Target, a Rieske 2Fe-2S domain-containing protein from a Hydrogenedentes bacterium: MRIVPSAEITRNAGPPVCYDPRMEERYVKIAKVSDFEGLRFRKYKLLARNVAIFRDPDGSMFATEISCKHQNWDLTTGRFEGDVVTCPRHGWIYNVRTGDCLTHESTRLRRYGLKVEGDDVFITLLPIEEN

Starting antibody Fv: VH: QVQLVQSGAEVAKPGTSVKLSCKASGYTATYDNEQWVKQRPGQGLEWIGTIATFLDITGYAQKFQGKATLTADKSSKTVYMHLSSLASEDSAVYYCARLFGVRRKYRHYWGQGTSVTVSS VL: DIVMTQSHLSMSTSLGDPVSITCKASQDVDNFVAWYQQKPGQSPRRLIYSASKRHIGVPDRFTGSGAGTDFTFTISSVQAEDLAVYYCQQSYDLPYTFGGGTKLEIK

Backbone model:
Amino acid sequence: MRIVPSAEITRNAGPPVCYDPRMEERYVKIAKVSDFEGLRFRKYKLLARNVAIFRDPDGSMFATEISCKHQNWDLTTGRFEGDVVTCPRHGWIYNVRTGDCLTHESTRLRRYGLKVEGDDVFITLLPIEEN
Amino acid sequence: QVQLVQSGAEVAKPGTSVKLSCKASGYTATYDNEQWVKQRPGQGLEWIGTIATFLDITGYAQKFQGKATLTADKSSKTVYMHLSSLASEDSAVYYCARLFGVRRKYRHYWGQGTSVTVSS
Amino acid sequence: DIVMTQSHLSMSTSLGDPVSITCKASQDVDNFVAWYQQKPGQSPRRLIYSASKRHIGVPDRFTGSGAGTDFTFTISSVQAEDLAVYYCQQSYDLPYTFGGGTKLEIK
């Protein structure tokens, strides 16, 4: 899926009277399940962020940030051992499923919400807040 | 309680090698990373190298390429550092330090140090 | 290699006084700087990580600040047990180099 540029949108918080957390859980259609035939993951750009969607052999899927938090290098170019990837530039190590950085505290990959409806894959527009 | 216990002091002749160990106990971690540090008498801390023990991925300072080799035994939570071709400048205290991660909780510990003396 | 420079080899202070120790990186290391304390005959102990975060169990009098290339470690009120050598270390790029150390002494 390609994100089509739109007119500049000012994201004004409405009056503070009625905050609805669901306004931040906006899903967009980004891919099809069939796009992952024979592939473990595919990469996407969403609101200037690099996102990867992974598909396990059992068909389950998840979405995560995929740029190294060091200098934004593409983690998919790194060496994978299961869910763990090593960035090829400077050796920072991440678990892409949990988002944990295994070499450095105080940094992590953020996850996106993901849902599948038929062959359509949707992810949240922004990373989800965890814990 | 978490501990890093290093092997005992070594006295070695020039040109030989030694194998130091650092064993972790008292925790269960999803992953950990160990660093090794050299300190010669009266001098500061000098970084040697690192090993991500879960994956056996290592990195070394250029000065220690070929001198130091890090390996891990995951079942015993022990990291070994092999020092080759010992010379007088290798006489130092060697420390291990390990970063432990469990579900976004991190702990950092140092071993007690191992003294290596290369007698000429 | 990134050079971490601690400009003072030693600093003298009086008990109860504040002291600040500086560390300058030869290139931008973001906030990936740690501070260590080493007392005579002992292993180093990590006090600060990520430039400003206190390691668990470290007293509030120890603080860190800075980002990029300039970092400061501060003891707000020096106590007798704080007499040690203090090292900075960057963990941004391999090799993860240490500063040369700053020895804290009492006048």
């Amino acid at each position: 899926m390609r994100i089509v540029p739109s007119a500049e949108i000012t994201r004004n918080a409405g009056p503070p009277v009625c905050y609805d957390p669901r306004m931040e859980e906006r899903y967009v259609k980004i891919a099809k399940v069939s796009d992952f035939e024979g592939l473990r993951f595919r990469k996407y750009k969403l609101l200037a962020r690099n996102v990867a969607i992974f598909r396990d052999p059992d068909g389950s899927m998840f979405a995560t940030e995929i740029s190294c938090k060091h200098q934004n290098w593409d983690l998919t170019t790194g060496r994978f051992e299961g869910d763990v990837v090593t960035c090829p530039r400077h050796g920072w190590i991440y678990n892409v499923r949990t988002g944990d950085c295994l070499t450095h505290e105080s940094t992590r990959l953020r996850r996106y919400g993901l849902k599948v409806e038929g062959d359509d894959v949707f992810i949240t527009l922004l990373p989800i807040e965890e814990n | 309680q978490v501990q890093l216990v290093q092997s005992g002091a070594e006295v070695a002749k020039p040109g030989t090698s030694v194998k130091l160990s650092c064993k972790a106990s008292g925790y269960t971690a999803t992953y950990d990373n160990e660093q090794w540090v050299k300190q010669r008498p009266g001098q500061g801390l000098e970084w040697i190298g690192t090993i991500a023990t879960f994956l056996d991925i290592t990195g070394y300072a250029q000065k220690f390429q070929g001198k130091a080799t890090l390996t891990a035994d995951k079942s015993s939570k022990t990291v070994y550092m092999h020092l080759s071709s010992l010379a007088s400048e290798d006489s130092a205290v060697y420390y291990c330090a390990r970063l432990f991660g469990v579900r976004r909780k991190y702990r950092h510990y140092w071993g007690q140090g191992t003294s290596v003396t290369v007698s000429s | 290699d990134i050079v971490m420079t601690q400009s003072h080899l030693s600093m003298s202070t009086s008990l109860g006084d504040p002291v600040s120790i500086t560390c300058k990186a030869s290139q931008d290391v973001d906030n990936f700087v740690a501070w260590y304390q080493q007392k005579p005959g002992q292993s180093p102990r990590r006090l600060i990580y990520s430039a400003s975060k206190r390691h668990i169990g470290v007293p509030d009098r120890f603080t860190g600040s800075g980002a990029g290339t300039d970092f400061t470690f501060t003891i707000s009120s020096v106590q007798a047990e704080d007499l040690a050598v203090y090292y900075c270390q960057q963990s941004y790029d391999l090799p993860y180099t240490f500063g040369g150390g700053t020895k804290l002494e009492i006048k």

HC and LC mark the binder's heavy and light chains, and residues without a prefix are the target's. Numbering is sequential along each chain. All structures and binding effects here were computed, and none was measured.

The site was mostly loop. The stretch from D100 to R108 met both chains, H70 and Q71 faced CDR-L3, and strand residues E81, V84 and W92 supplied further packing surface. Each trial mutated the parent, the best design up to that point.

## Trial 1: LC D93P

In terms of predicted binding, LC D93P was a large step backward from the parent. LC D93, in CDR-L3, had hydrogen-bonded to H70, and the mutant could not be placed reliably on the target. Proline lacks the carboxylate and restricts the backbone, either of which may have mattered.

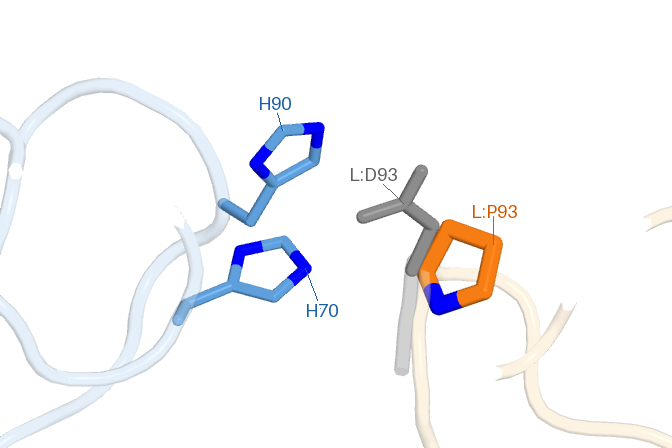
LC D93P near H70 and H90, with the old side chain gray, the new one orange and target residues blue. Here and below, any dashes link polar atoms that lie close in one sampled model; a bond that most other predictions lack is treated as absent in the text.

## Trial 2: HC Y31F, LC K53N

With HC Y31F and LC K53N, the complex was predicted to be less stable. In CDR-H1, HC Y31 had packed against D100 and L102, whereas phenylalanine kept only L102. In CDR-L2, LC K53 had hydrogen-bonded to S106, which the shorter asparagine scarcely reached. The salt bridge from HC R104 to E130 also disappeared. The lost polar contacts plausibly contributed, but neither mutation was tested alone.

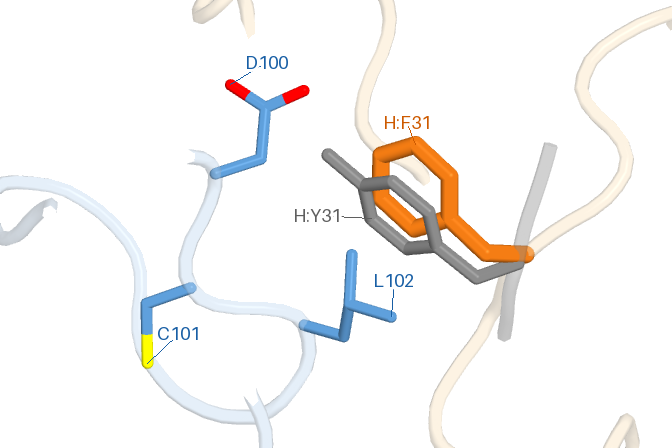
HC Y31F beside D100, C101 and L102.

## Trial 3: HC L55P

The HC L55P variant's modelled binding fell short of the parent's. This CDR-H2 leucine had rested on E81 and V84. Proline only grazed these and nearby T86 and I93, and HC R104 lost its salt bridge to E130. The compact ring probably had too little reach to cover the strands.

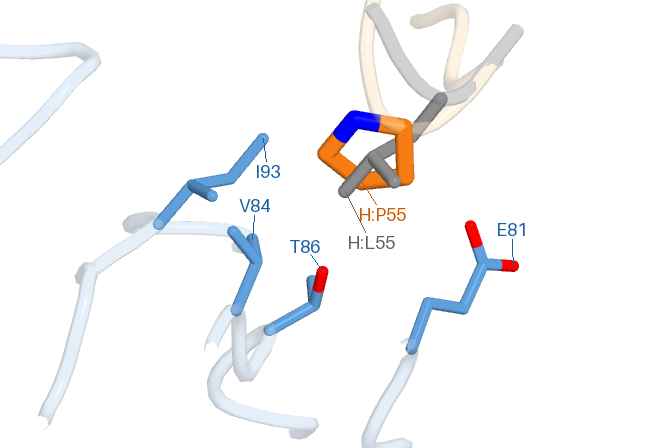
HC L55P with E81, V84, T86 and I93.

## Trial 4: HC L99R, LC S91R

As a variant of the parent, HC L99R with LC S91R was predicted to bind about equally well, and it was not kept. HC L99, in CDR-H3, had packed against E105. Arginine retained that contact and added a salt bridge to E105, packing with T103 and a hydrogen bond to the L102 backbone. In CDR-L3, LC R91 preserved serine's main-chain hydrogen bond to H104.

Elsewhere, HC Y31 traded D100 for V84, and the HC R104 bridge to E130 was lost. These shifts, or the cost of burying charge, may have offset the new contacts.

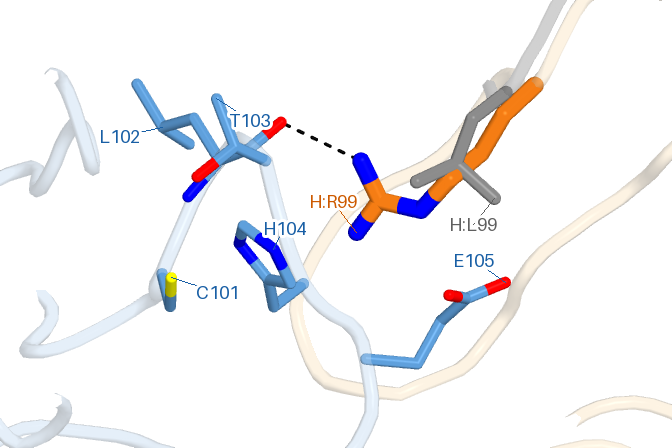
HC L99R alongside the target loop from C101 to E105.

## Trial 5: LC Y92D

The LC Y92D variant looked, in the prediction, like a much worse binder than the parent. This CDR-L3 tyrosine had packed against H70 and hydrogen-bonded to Q71 and the H70 backbone, while its own backbone bonded to H70 and W92. No trustworthy pose emerged for the mutant. A small, charged side chain was presumably a poor substitute for the ring.

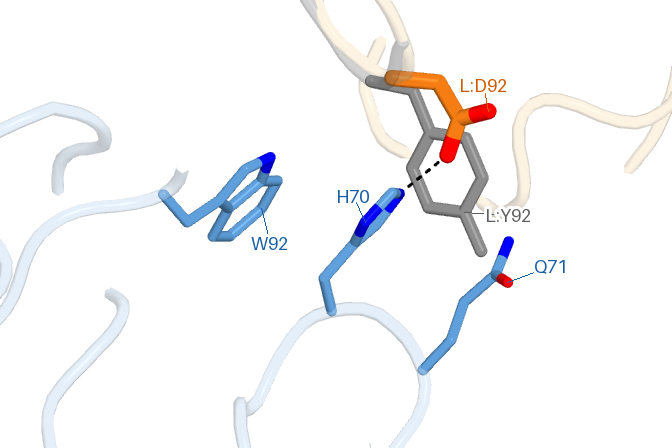
LC Y92D with H70, Q71 and W92.

## Trial 6: HC Y31L, HC R104H

Note on HC Y31L with HC R104H: the pair sharply weakened predicted affinity. HC Y31 had lain against D100 and L102. HC R104, in CDR-H3, had formed a salt bridge with E130 while sitting against the like-charged R108. Histidine might have eased that repulsion at the expense of the bridge, but the mutant complex was too uncertain to show this or to implicate either mutation.

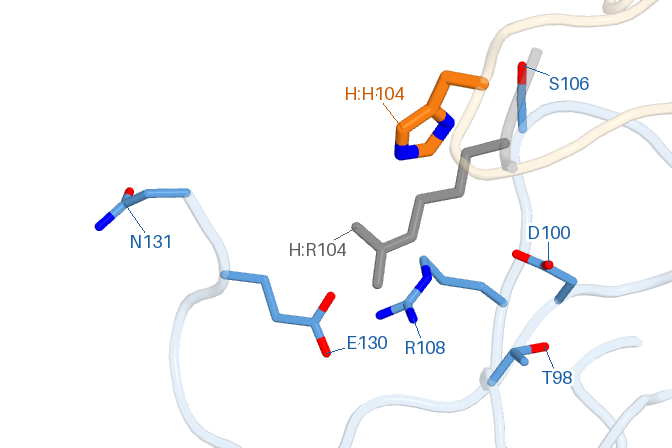
HC R104H among T98, D100, R108 and E130.

## Trial 7: LC D93V, LC Y96N

For computed binding, LC D93V with LC Y96N was a major setback. Within CDR-L3, LC D93 had bonded to H70, and LC Y96 had only brushed W92 and H104. The mutant gave no dependable pose. Valine, like proline, has no side-chain hydrogen bond to offer H70, which suggested a shared cause, although LC Y96N could also have contributed.

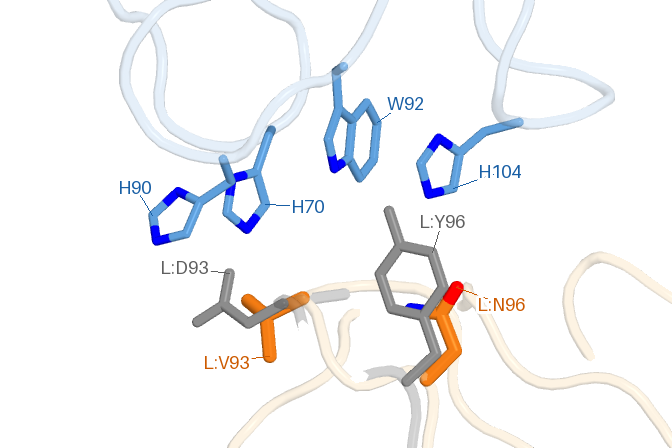
LC D93V and LC Y96N near H70, H90, W92 and H104.

## Trial 8: HC Y31F, HC L55Y

Once the binder acquired HC Y31F and HC L55Y, the complex was expected to be less stable. HC F31 kept tyrosine's contacts with D100 and L102. HC Y55 still met V84 but exchanged E81 for L102, while HC N33 lost its hydrogen bond to the L102 backbone and its packing with T103. The bulkier ring may have disturbed this patch, though its effect was not isolated.

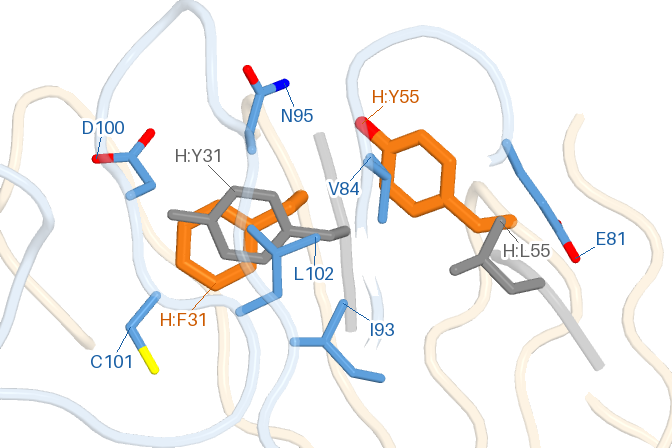
HC L55Y and HC Y31F with E81, V84, D100 and L102.

## Trial 9: HC Y31F, HC G101Y

The variant with HC Y31F and HC G101Y far outperformed the parent in predicted binding and became the new parent. HC G101, in CDR-H3, had made no consistent contact. Tyrosine there packed against D100 and L102 and hydrogen-bonded to D100, while HC F31 exchanged D100 for I93 and kept L102. HC R104 gave up its R108 packing and E130 salt bridge and bonded to the T98 backbone, and LC K53 gained packing with S106.

The two rings appeared to share the hydrophobic L102, with the new hydroxyl suiting D100. HC Y31F had earlier appeared in losing pairs, which pointed toward HC G101Y, but the gain could be assigned only to the combination.

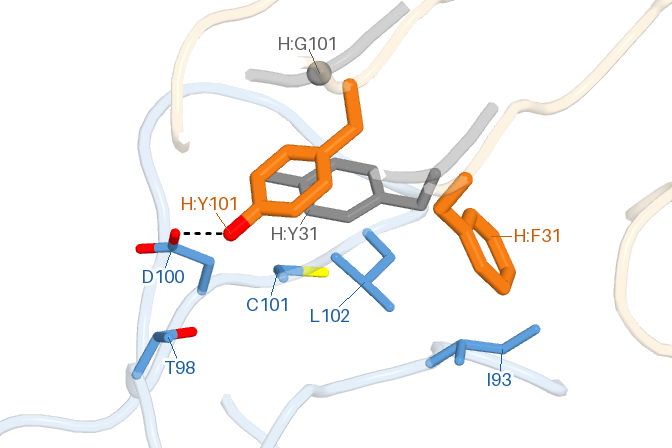
HC Y31F and HC G101Y with I93, T98, D100 and L102.

## Trial 10: LC N31I

As a variant of the parent, LC N31I was a stronger predicted binder and was carried forward. The CDR-L1 asparagine had lacked any stable target contact, and isoleucine only skimmed S106, too little to explain the result. Relative to the parent, LC Y92 gained packing with W92 and a hydrogen bond to the H70 backbone, so the benefit may have been indirect.

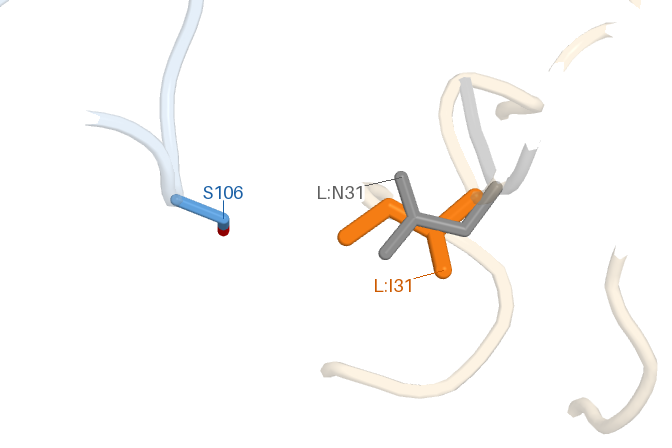
LC N31I near S106.

## Trial 11: LC F32I, LC L94I

The variant with LC F32I and LC L94I looked like a worse binder than the parent when modelled. In CDR-L1, LC F32 had covered W92, H104 and T107, but isoleucine reached only W92. In CDR-L3, LC I94 lost leucine's faint contact with H90, and LC Y92 no longer packed against W92. A flat ring probably spanned this patch better than a branched side chain, though the two mutations were not separated.

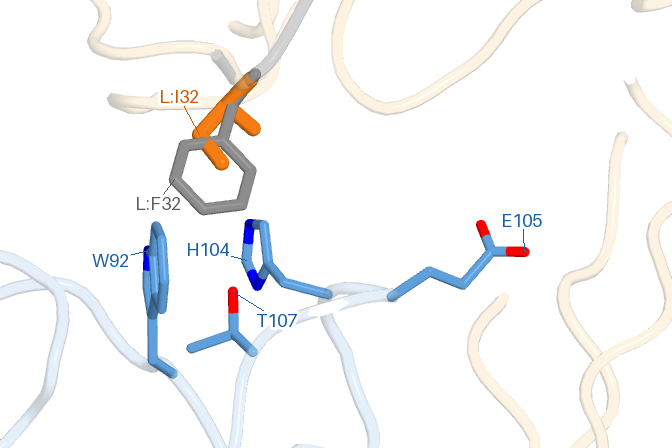
LC F32I with W92, H104 and T107.

## Trial 12: LC Y92S

Note on LC Y92S: it greatly weakened computed affinity. Serine still hydrogen-bonded to H70, and its backbone bonded to H70 and W92, but tyrosine's packing against both was gone. Packing was also lost between HC F31 and I93, HC R104 and T98, and LC F32 and H104. Together with LC Y92D, this suggested that polar groups could not replace the ring's bulk.

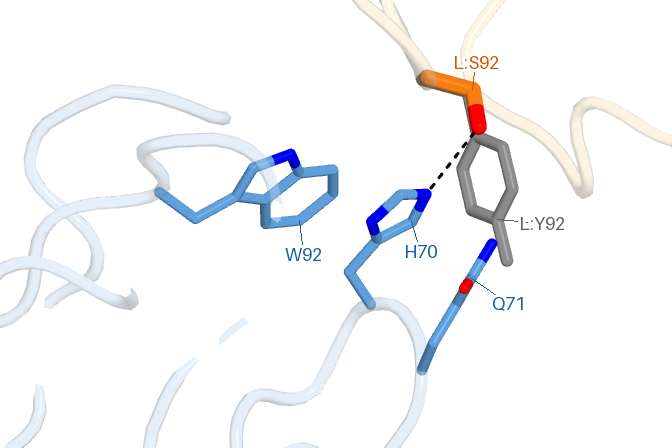
LC Y92S beside H70, Q71 and W92.

## Trial 13: HC L99F, LC S50T

In terms of expected binding, HC L99F with LC S50T was a step backward. HC F99 added T103 to leucine's contact with E105. In CDR-L2, LC T50 kept serine's hydrogen bond to S106 and added packing with E105 and S106. However, HC N33 lost its L102 backbone bond and T103 contact, and HC R104 lost its T98 backbone bond. The extra bulk may have shifted the fit unfavorably.

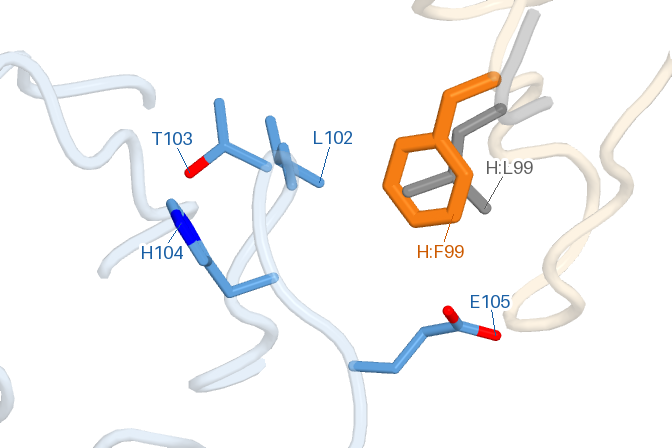
HC L99F alongside L102, T103, H104 and E105.

## Trial 14: LC F32Y, LC L94K

With LC F32Y and LC L94K, the complex was predicted to be more stable, and both were kept. LC Y32 retained the ring's packing against W92 and H104 and replaced the packing with T107 by a hydrogen bond. LC K94, like leucine, hardly touched H90. The gain came even though HC N33 lost its L102 and T103 contacts. The added hydroxyl was a plausible cause, but an effect of the lysine could not be excluded.

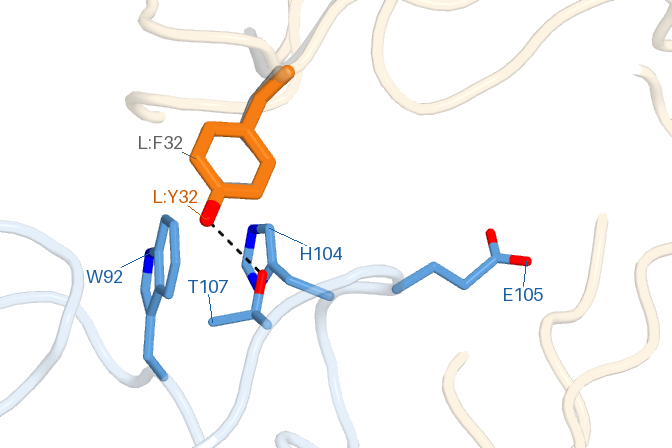
LC F32Y with W92, H104 and T107.

## Final design

The best design overall: VH: QVQLVQSGAEVAKPGTSVKLSCKASGYTATFDNEQWVKQRPGQGLEWIGTIATFLDITGYAQKFQGKATLTADKSSKTVYMHLSSLASEDSAVYYCARLFYVRRKYRHYWGQGTSVTVSS VL: DIVMTQSHLSMSTSLGDPVSITCKASQDVDIYVAWYQQKPGQSPRRLIYSASKRHIGVPDRFTGSGAGTDFTFTISSVQAEDLAVYYCQQSYDKPYTFGGGTKLEIK

It carried HC Y31F, HC G101Y, LC N31I, LC F32Y and LC L94K. Its interface was modelled with confidence, and its predicted binding was far better than that of the starting Fv.

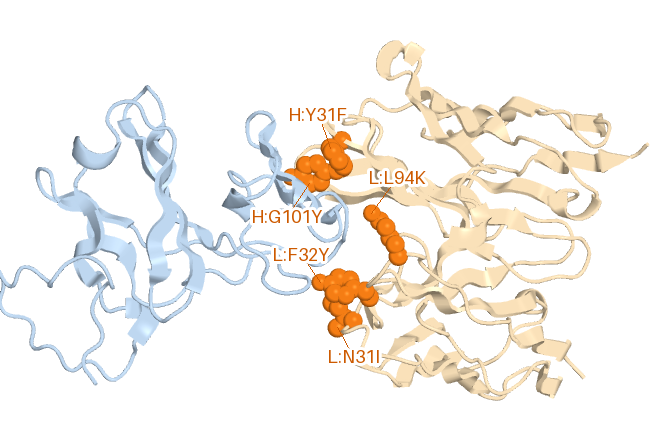
The whole final complex, with the target pale blue, the binder pale orange and side chains that differ from the start as orange spheres.

## What the target wanted

The predictions favored aromatic rings that combined packing with hydrogen bonds: HC Y101 at T98, D100 and L102, LC Y32 at W92, H104 and T107, and LC Y92 at H70 and W92. The best design also placed hydrophobic HC F31 on I93 and L102, kept HC L55 on the strands, and had LC I31 at the rim.

Polar partners completed the interface. LC D93 bonded to H70, HC R104 to T98 and D100, and LC S50 and LC K53 to S106. The LC R46 salt bridge to E105 and the HC Y106 bond to the C101 backbone persisted but were never tested.

The predictions argued against small polar replacements for LC Y92 and against proline in place of LC D93 or HC L55. Paired mutations suggested, less firmly, keeping a ring at LC position 32 and arginine at HC position 104. Larger side chains around E105 added contacts without improving predicted binding.